# Editing a nanobody against ATP synthase subunit gamma

The target was mitochondrial ATP synthase subunit gamma (ATPC) from Arabidopsis thaliana.

Target sequence: ISTQVVRNRMKSVKNIQKITKAMKMVAASKLRAVQGRAENSRGLWQPFTALLGDNPSIDVKKSVVVTLSSDKGLCGGINSTVVKVSRALYKLNAGPEKEVQFVIVGEKAKAIMFRDSKNDIVLSVTELNKNPLNYAQVSVLADDILKNVEFDALRIVYNKFHSVVAFLPTVSTVLSPEIIEKESEIGGKLGELDSYEIEGGETKGEILQNLAEFQFSCVMFNAVLENACSEMGARMSAMDSSSRNAGEMLDRLTLTYNRTRQASITTELIEIISGASALEAAK

Starting nanobody: EVQLVESGGGVVQPGRSLRLSCAASGFTFSDYTMHWVRQAPGKGLEWIGNIYHSGSTFYNPSLKSLVTISRDDSTNTLYLQMNSLRAEDTAIYYCARYPKYYSWSGRETFDYWGKGTLVTVSS

This is the structural model for those sequences.
């Protein structure tokens, strides 16, 4: 191995280190821009969920798993984790006369699941996060799902953000307005709604429908924001690890360079001494 | 190529019934949620209802008692049955397909539409 080959590898590794450090800082900037919004969105829908229910164990005939993933990679295990949880939910909810379908948000989960779950995908949306996320954008997606995907229960799978080093795979369950109304008739939590005065001439059913739609859009908005935060945090961690590994490799290459350079000098001296010895013997 | 072709329109008397058809080709019809939409003269688009790939339907509440949507996946045909027609039901009727895969920047409510079929309800 020549010293020039080692030097060229050192230069390549140093460039990789610079690039991964820059990618870490971009991810940190993007995380800071969205983190407060994700945290603030956590409280918007909780009272409605307490009223309407989010029973994850409810036995329904039609379950839809909404898998939230990123469009870009290099973010650790964010995408493989939501796919694993989504597949587990499929197994838990599938059965005789029970149907499970997928709604996939993001290119990365689509690519993984397209290979073996293509027939179960009812909707796939990419590039949602291409422009800055806002509630109006996510509410349009929520409306698309409500109007075009048949479900009794939605299981929204995402990575809830805790810190740049920790995210939690999370499943949020939202019930269809039909199921919520049915549970109310059996004596569910909606009795509290009956104690409130209803204004404006709307029926109880119309109010329930509107509340359920609002709940779903808020849960989706929070889930999308949470997953975006977790993506950026995981990308920071992945880039930090890559940069540290590049630094360690550079250290080892420096030692190799010094040894190779020293071995080359030693070999040259041996050749000079050997050549001098051959000339004297010929004498 | 995806094609949707409506038929069955024409002039009908008030109180009569009419069945519209939409022939689909160029895609796996049974995989898609299909919709009917109409546009009365001088008015905007009005959504009539949908039919899921399962055969279940969901209707505009204002039209629920007047219409029935069905599909025949063996002939790739979508149907709209309209009963007790009124003058206000005069419109161009379109069938439309909801996309299964899309990128957000290229989002449209429906990715393919038929040319429409005119229904005129007059005495």
């Amino acid at each position: 191995i020549s010293t020039q080959v080692v030097r060229n590898r050192m230069k390549s590794v140093k460039n990789i280190q610079k690039i991964t450090k820059a990618m870490k800082m971009v991810a940190a900037s993007k995380l800071r821009a969205v983190q407060g919004r994700a945290e603030n969105s956590r409280g918007l829908w909780q009272p409605f969920t307490a009223l309407l229910g989010d029973n994850p164990s409810i036995d329904v005939k039609k379950s839809v798993v909404v898998t939230l993933s990123s469009d870009k990679g290099l973010c650790g295990g964010i995408n493989s984790t939501v796919v694993k949880v989504s597949r587990a939910l499929y197994k838990l909810n599938a059965g005789p006369e029970k149907e499970v379908q997928f709604v996939i948000v993001g290119e990365k989960a689509k690519a993984i699941m397209f290979r073996d779950s293509k027939n179960d995908i009812v909707l796939s949306v990419t590039e949602l996060n291409k422009n800055p996320l806002n509630y109006a954008q996510v509410s349009v997606l929520a409306d698309d799902i409500l109007k075009n995907v048949e479900f009794d229960a939605l299981r929204i799978v995402y990575n809830k953000f805790h810190s740049v080093v920790a995210f939690l795979p999370t499943v949020s369950t939202v019930l269809s307005p039909e199921i919520i109304e049915k549970e109310s008739e059996i004596g569910g939590k909606l009795g509290e709604l009956d104690s409130y005065e209803i204004e404006g001439g709307e029926t109880k059913g119309e109010i329930l429908q509107n509340l359920a739609e609002f709940q779903f859009s808020c849960v989706m908005f929070n889930a999308v924001l949470e997953n975006a935060c977790s993506e950026m945090g995981a990308r920071m961690s992945a880039m930090d690890s890559s940069s540290r590994n590049a630094g360690e490799m550079l250290d080892r290459l420096t030692l190799t360079y010094n040894r190779t350079r020293q071995a080359s000098i030693t070999t040259e001296l041996i050749e000079i001494i050997s050549g001098a010895s051959a000339l004297e013997a010929a004498k | 190529e995806v094609q949707l072709v409506e038929s069955g329109g024409g002039v009908v008397q008030p109180g009569r019934s009419l069945r519209l058809s939409c022939a689909a080709s160029g895609f796996t019809f049974s995989d898609y949620t299909m919709h009917w939409v109409r546009q009365a003269p001088g008015k905007g688009l009005e959504w009539i209802g949908n039919i899921y790939h399962s055969g279940s339907t969901f209707y505009n509440p204002s039209l629920k008692s007047l219409v029935t949507i069905s599909r025949d996946d063996s002939t790739n045909t979508l149907y709209l049955q309209m009963n007790s027609l009124r003058a206000e039901d005069t419109a161009i009727y379109y069938c439309a397909r909801y996309p299964k895969y899309y990128s957000w920047s290229g989002r449209e409510t429906f990715d393919y539409w038929g040319k429409g079929t005119l229904v005129t309800v007059s005495s």

Every structure and binding outcome here was predicted by a model, and none was measured in an assay.

## Around the target's Gln101 and Asn148

The first step put arginine in place of His53 in the binder's CDR2, counting sequentially along the chain. The histidine had hydrogen-bonded to the target's Gln101. The prediction placed this edit slightly above the start, making it the running best. Arg53 only grazed the target's Gln101 and Val122, so the contacts did not explain the gain.

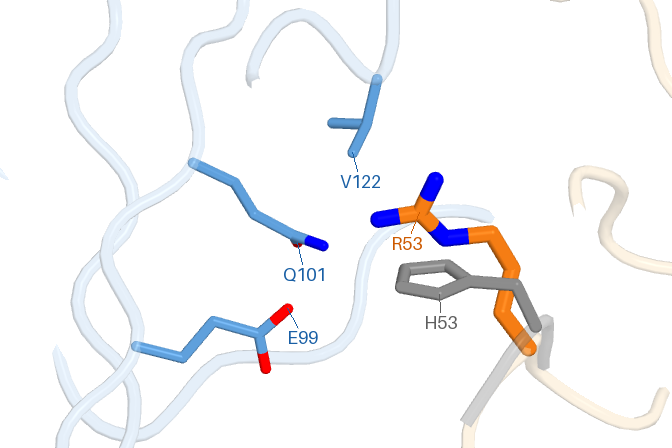
Arginine in place of His53 near the target's Glu99, Gln101 and Val122, with the old side chain gray, the new one orange and target residues blue. Throughout, dashed lines are the polar contacts of just the one model drawn; the text goes by what most predictions agree on, which may be fewer bonds.

Next came glutamate in place of Tyr52 and glycine in place of Tyr98. Tyr52 had lain along the target from Leu146 to Glu150, and Tyr98 against its Leu123, Asp144 and Asn148. In the model, the pair appeared to compromise binding severely, and it was dropped. The binder could no longer be placed with confidence. Losing two rings probably hollowed out the interface, and the target's Glu150 may have repelled the glutamate, but neither edit was tested alone.

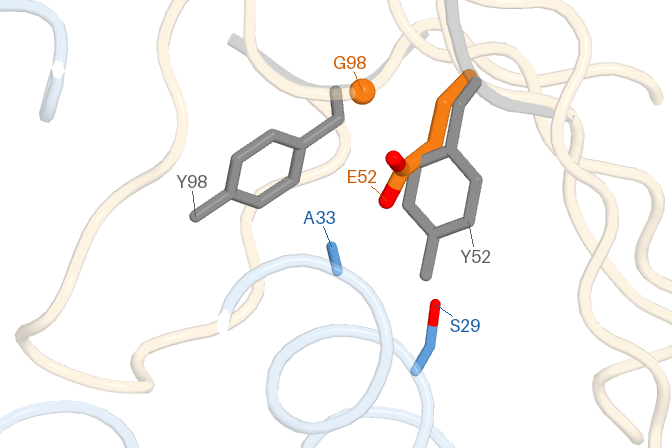
Glutamate in place of Tyr52 and glycine in place of Tyr98, with the old binder overlaid on the new pose and the target's Ser29 and Ala33 drawn.

Step three put isoleucine in place of Thr33, histidine in place of Arg53 and phenylalanine in place of Tyr98. Thr33 had hydrogen-bonded to the backbone of the target's Asn148. With these edits, the binder was predicted to rank alongside the running best, which stayed. Ile33 touched Asn148 without that bond, His53 found no steady partner, and Phe98 kept the tyrosine's contacts, suggesting that the hydroxyl at 98 was dispensable.

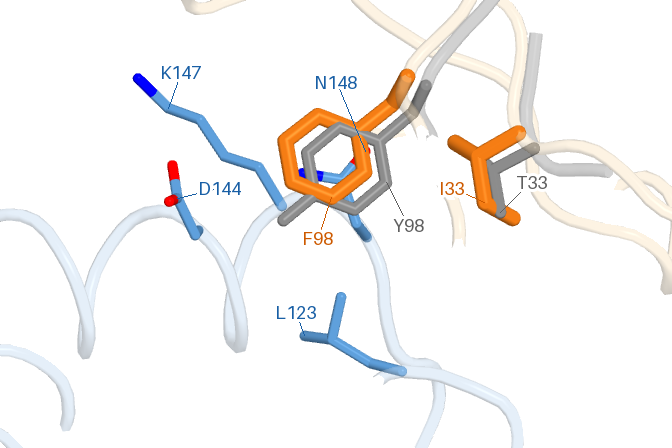
Phenylalanine in place of Tyr98 and isoleucine in place of Thr33, by the target's Leu123, Asp144, Lys147 and Asn148.

Now, what about histidine in place of Arg53 with tryptophan in place of Tyr98, the ring beside the target's Asp144? What this did, basically, was boost predicted binding slightly, and both edits were carried forward. Trp98 rested on the target's Asp144 and Asn148, while the binder's Trp104 picked up the target's Val125. Since histidine merely restored the starting residue, the tryptophan seemed responsible, perhaps through its broader ring.

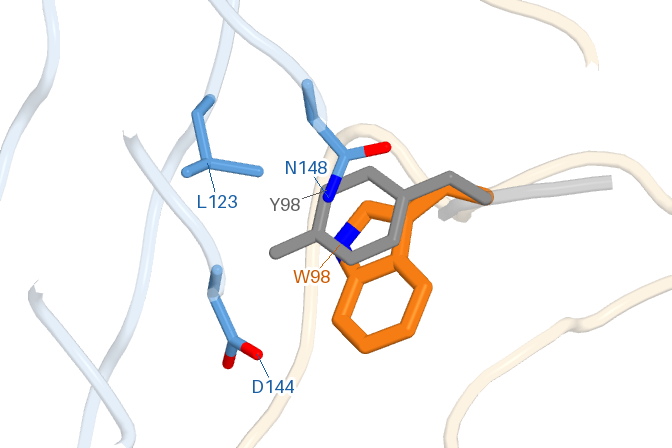
Tryptophan in place of Tyr98, with the target's Leu123, Asp144 and Asn148.

## The rings facing the target's Lys147 and Asp144

Step five put tyrosine in place of Phe58, phenylalanine in place of Trp98 and serine in place of Thr109. Phe58 had leaned on the target's Lys147, while Thr109 had no lasting contact. The computed verdict on binding was steady, so nothing was kept. Tyr58 hydrogen-bonded to the target's Glu213, and Phe98 reached its Leu123. The new bond may have done little more than replace one to water.

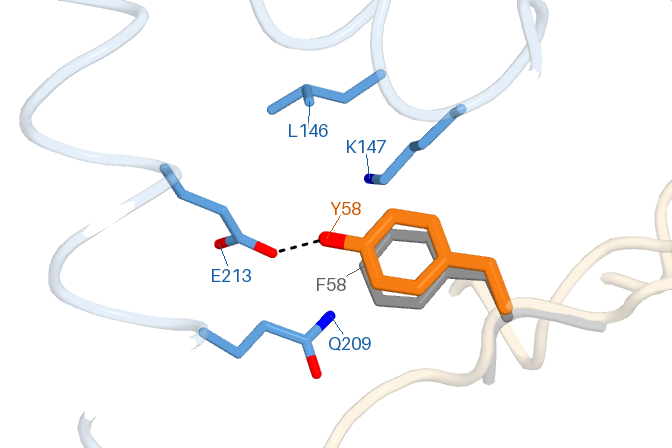
Tyrosine in place of Phe58, among the target's Leu146, Lys147, Gln209 and Glu213.

Then came aspartate in place of Asn60, phenylalanine in place of Trp98 and threonine in place of Glu108. Only Trp98 had consistently touched the target, at Asp144 and Asn148. Modelling placed the set level with the running best, which stood. Phe98 again covered that patch and Leu123, and the other two stayed out of contact. Either ring apparently served at 98.

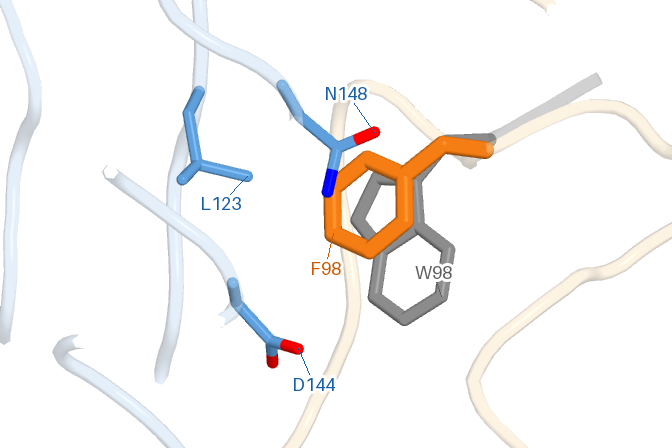
Phenylalanine in place of Trp98, beside the target's Leu123, Asp144 and Asn148.

Step seven combined tyrosine in place of Phe58, aspartate in place of Asn60 and phenylalanine in place of Trp98, again changing the rings on the target's Lys147 and Asn148. With these, the binder was expected to rank alongside the running best, and they were set aside. Tyr58 now hydrogen-bonded to both Gln209 and Glu213 of the target. So, once more, extra polar contacts there brought no evident advantage.

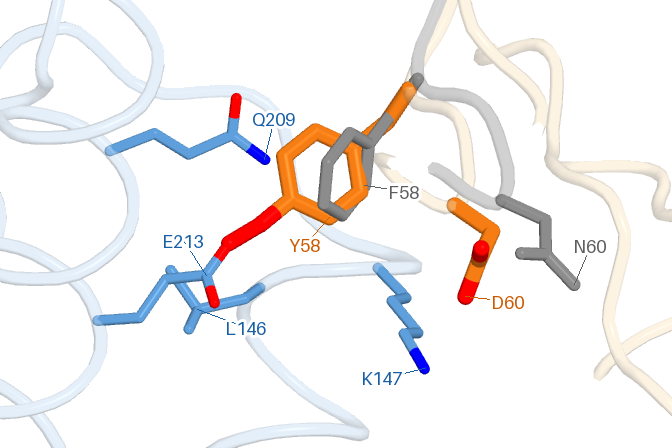
Tyrosine in place of Phe58 and aspartate in place of Asn60, with the target's Leu146, Lys147, Gln209 and Glu213.

## CDR3 along the target's strand and helix

Step eight put tyrosine in place of His35, tyrosine in place of Trp104 and leucine in place of Ser105. His35 had hydrogen-bonded to the target's Asn148, and Ser105 to its Glu127. Trp104 had nestled among the target's Val125, Leu128, Gln137, Val140 and Leu141. Per the prediction, the edits appeared to compromise binding, and they were discarded.

Tyr104 kept the backbone bond to the target's Thr126 but lost Val125 and Leu141, and Leu105 could not make the serine's bond. Tyr35 still bonded to Asn148, but the binder's Thr33 lost its hold there. Poorer filling of a hydrophobic patch was a plausible cause, though any of the three edits could have contributed.

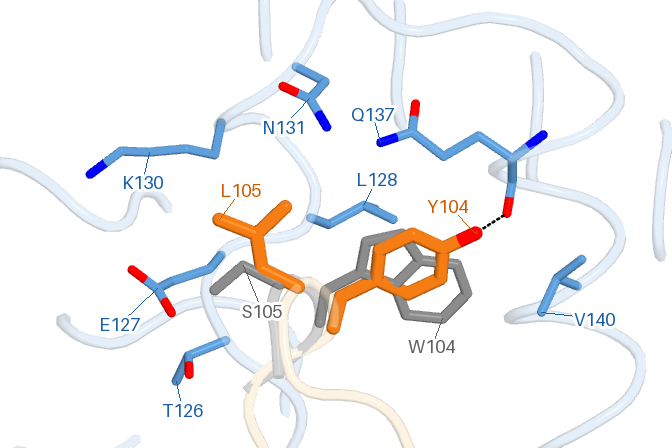
Tyrosine in place of Trp104 and leucine in place of Ser105, with target residues including Thr126, Glu127, Leu128, Gln137 and Val140.

## CDR2 and the margins of the interface

Step nine brought lysine in place of His53, tryptophan in place of Phe58 and phenylalanine in place of Trp98. On the target, His53 had skimmed Glu99 and Gln101, Phe58 had touched Lys147, and Trp98 had covered Asp144 and Asn148. What this set did was boost predicted binding, and it became the running best.

Trp58 spread across the target's Leu146, Gln209 and Glu213, Phe98 regained Leu123, and Lys53 only brushed Gln101 and Val122. Wider packing may have helped, but no single edit could take the credit.

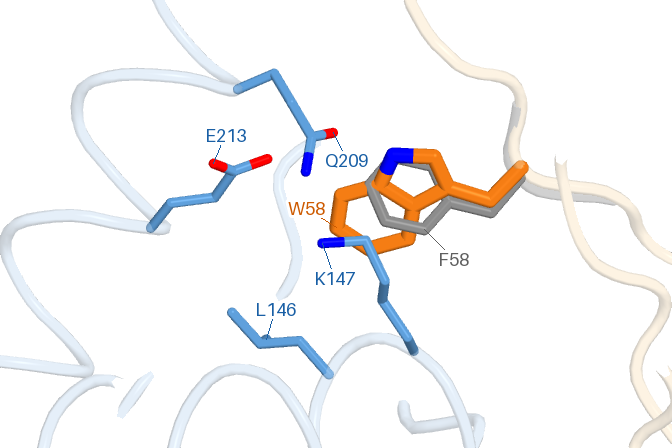
Tryptophan in place of Phe58, facing the target's Leu146, Lys147, Gln209 and Glu213.

Next was aspartate in place of Ser30, a CDR1 residue with no stable target contact. The verdict on predicted binding was steady, and the serine stayed. Asp30 found no partner either, presumably leaving its charge in solvent.

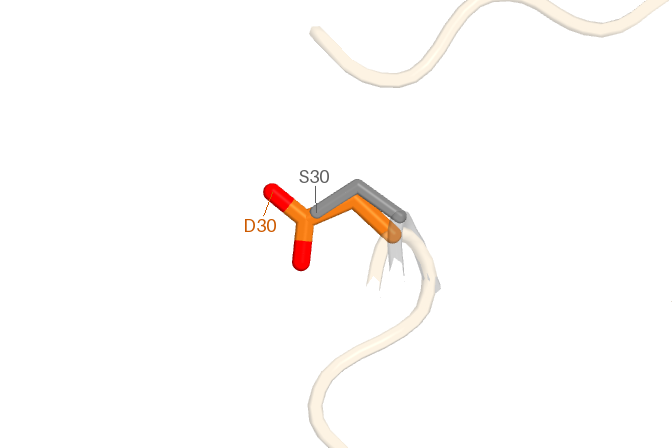
Aspartate in place of Ser30, with no target residue near enough to draw.

Step eleven joined aspartate in place of Ser30 with phenylalanine in place of Trp58 and lysine in place of Ser62. Only Trp58 had engaged the target, at Leu146, Gln209 and Glu213. The calculation placed this variant level with the running best, which was retained. Phe58 settled on the target's Lys147 and Gln209, while neither new charge made steady contact. That cast doubt on any need for tryptophan at 58.

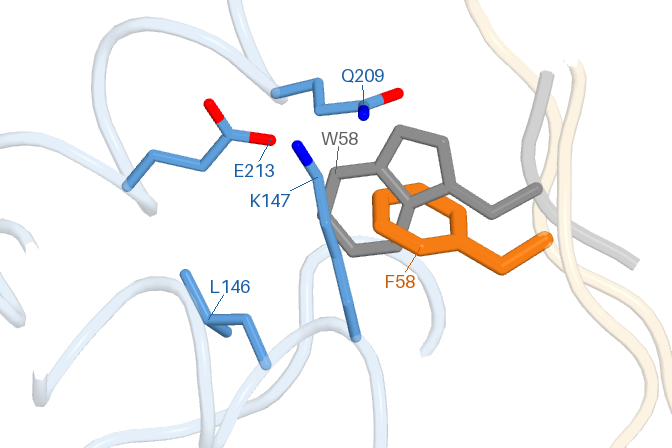
Phenylalanine in place of Trp58, near the target's Leu146, Lys147, Gln209 and Glu213.

Step twelve repeated aspartate in place of Ser30 and phenylalanine in place of Trp58, adding aspartate in place of Glu108, which had no regular target partner. In the model, the combination appeared neutral and was not adopted. Phe58 touched only the target's Lys147, so even a small aromatic footprint seemed sufficient.

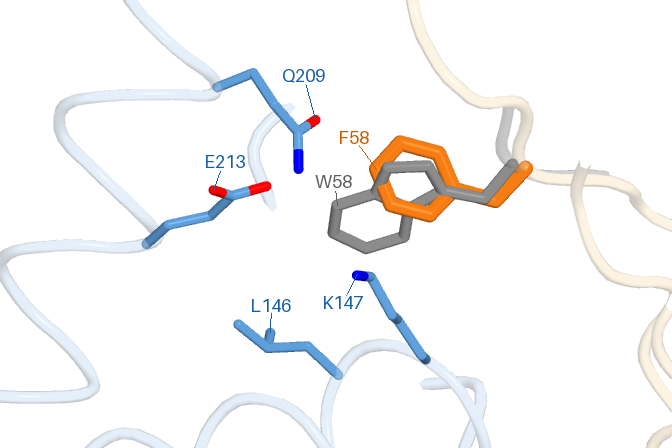
Phenylalanine in place of Trp58, shown with the target's Leu146, Lys147, Gln209 and Glu213.

The same edits at 30 and 58 then came with asparagine in place of Thr109, another residue without a steady contact. With these, the binder likely ranked alongside the running best in predicted binding, and nothing was carried forward. Phe58 met the target's Lys147 and Gln209. Asn109 stayed unengaged, which probably explained why it was tolerated.

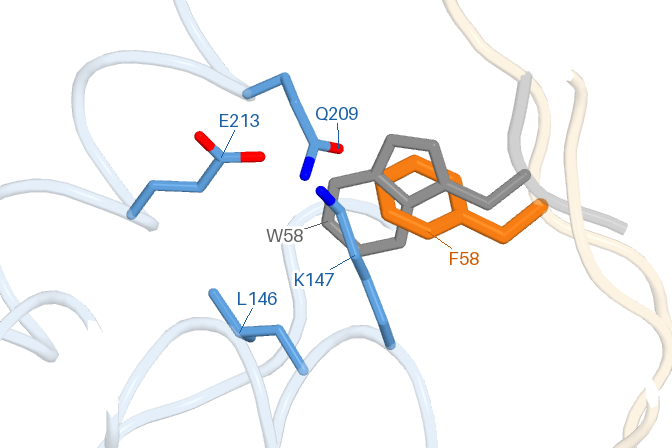
Phenylalanine in place of Trp58, beside the target's Leu146, Lys147, Gln209 and Glu213.

Step fourteen put histidine in place of Lys53, phenylalanine in place of Trp58 and arginine in place of Lys100. Lys53 had grazed the target's Gln101 and Val122, Trp58 had lain by its Gln209, and Lys100 had paired backbone to backbone with its Ser124. What these edits did was reduce predicted binding slightly, so the running best held.

Arg100 kept that pairing and added a bond to the backbone of the target's Ile121. Phe58 again met Lys147 and Gln209, and His53 made only faint contact. Because Phe58 had been tolerated before, suspicion fell on 53 or 100, though the contacts did not explain the loss.

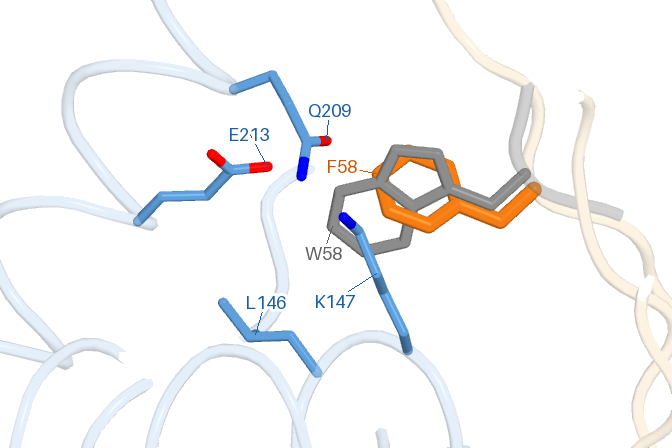
Phenylalanine in place of Trp58, with the target's Leu146, Lys147, Gln209 and Glu213 drawn.

## The interface as a whole

So the overall best came from step nine, and it was predicted to bind far better than the start. It carried lysine in place of His53, tryptophan in place of Phe58 and phenylalanine in place of Tyr98.

Final sequence: EVQLVESGGGVVQPGRSLRLSCAASGFTFSDYTMHWVRQAPGKGLEWIGNIYKSGSTWYNPSLKSLVTISRDDSTNTLYLQMNSLRAEDTAIYYCARFPKYYSWSGRETFDYWGKGTLVTVSS

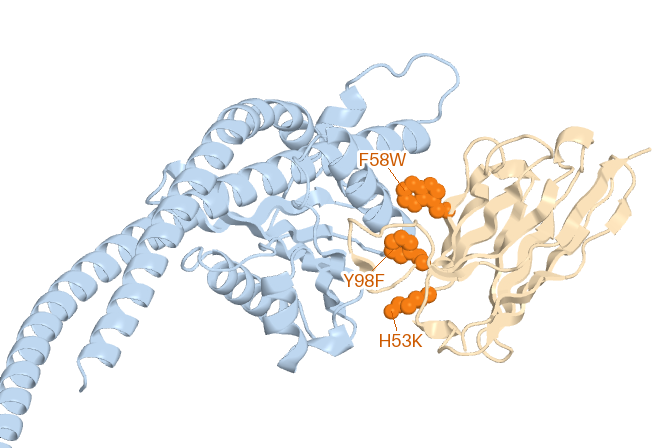
The final complex, with the target pale blue, the binder pale orange and side chains that differ from the start as orange spheres.

What, then, did this target want? The predictions favored a CDR3 whose backbone paired with the target's Ser124 and Thr126, with a large hydrophobic ring, Trp104, against the target's Leu128, Val140 and Leu141. Nearby, the binder's Ser105 bonded to the target's Glu127, and its unedited Tyr102 and Arg107 met the target's Asp144 with a hydrogen bond and a salt bridge.

Along the target's Leu146 to Glu150, the favored designs kept Tyr52 and hydrogen-bonding side chains at binder positions 33, 35, 50, 54 and 56. Positions 58 and 98 were aromatic, with latitude in the choice of ring, and a positive charge at 53 was at most a tentative preference. The predictions argued against stripping the rings from 52 and 98 together, and against shrinking Trp104 while enlarging 35 and 105. Edits outside the contact surface offered no evident gain.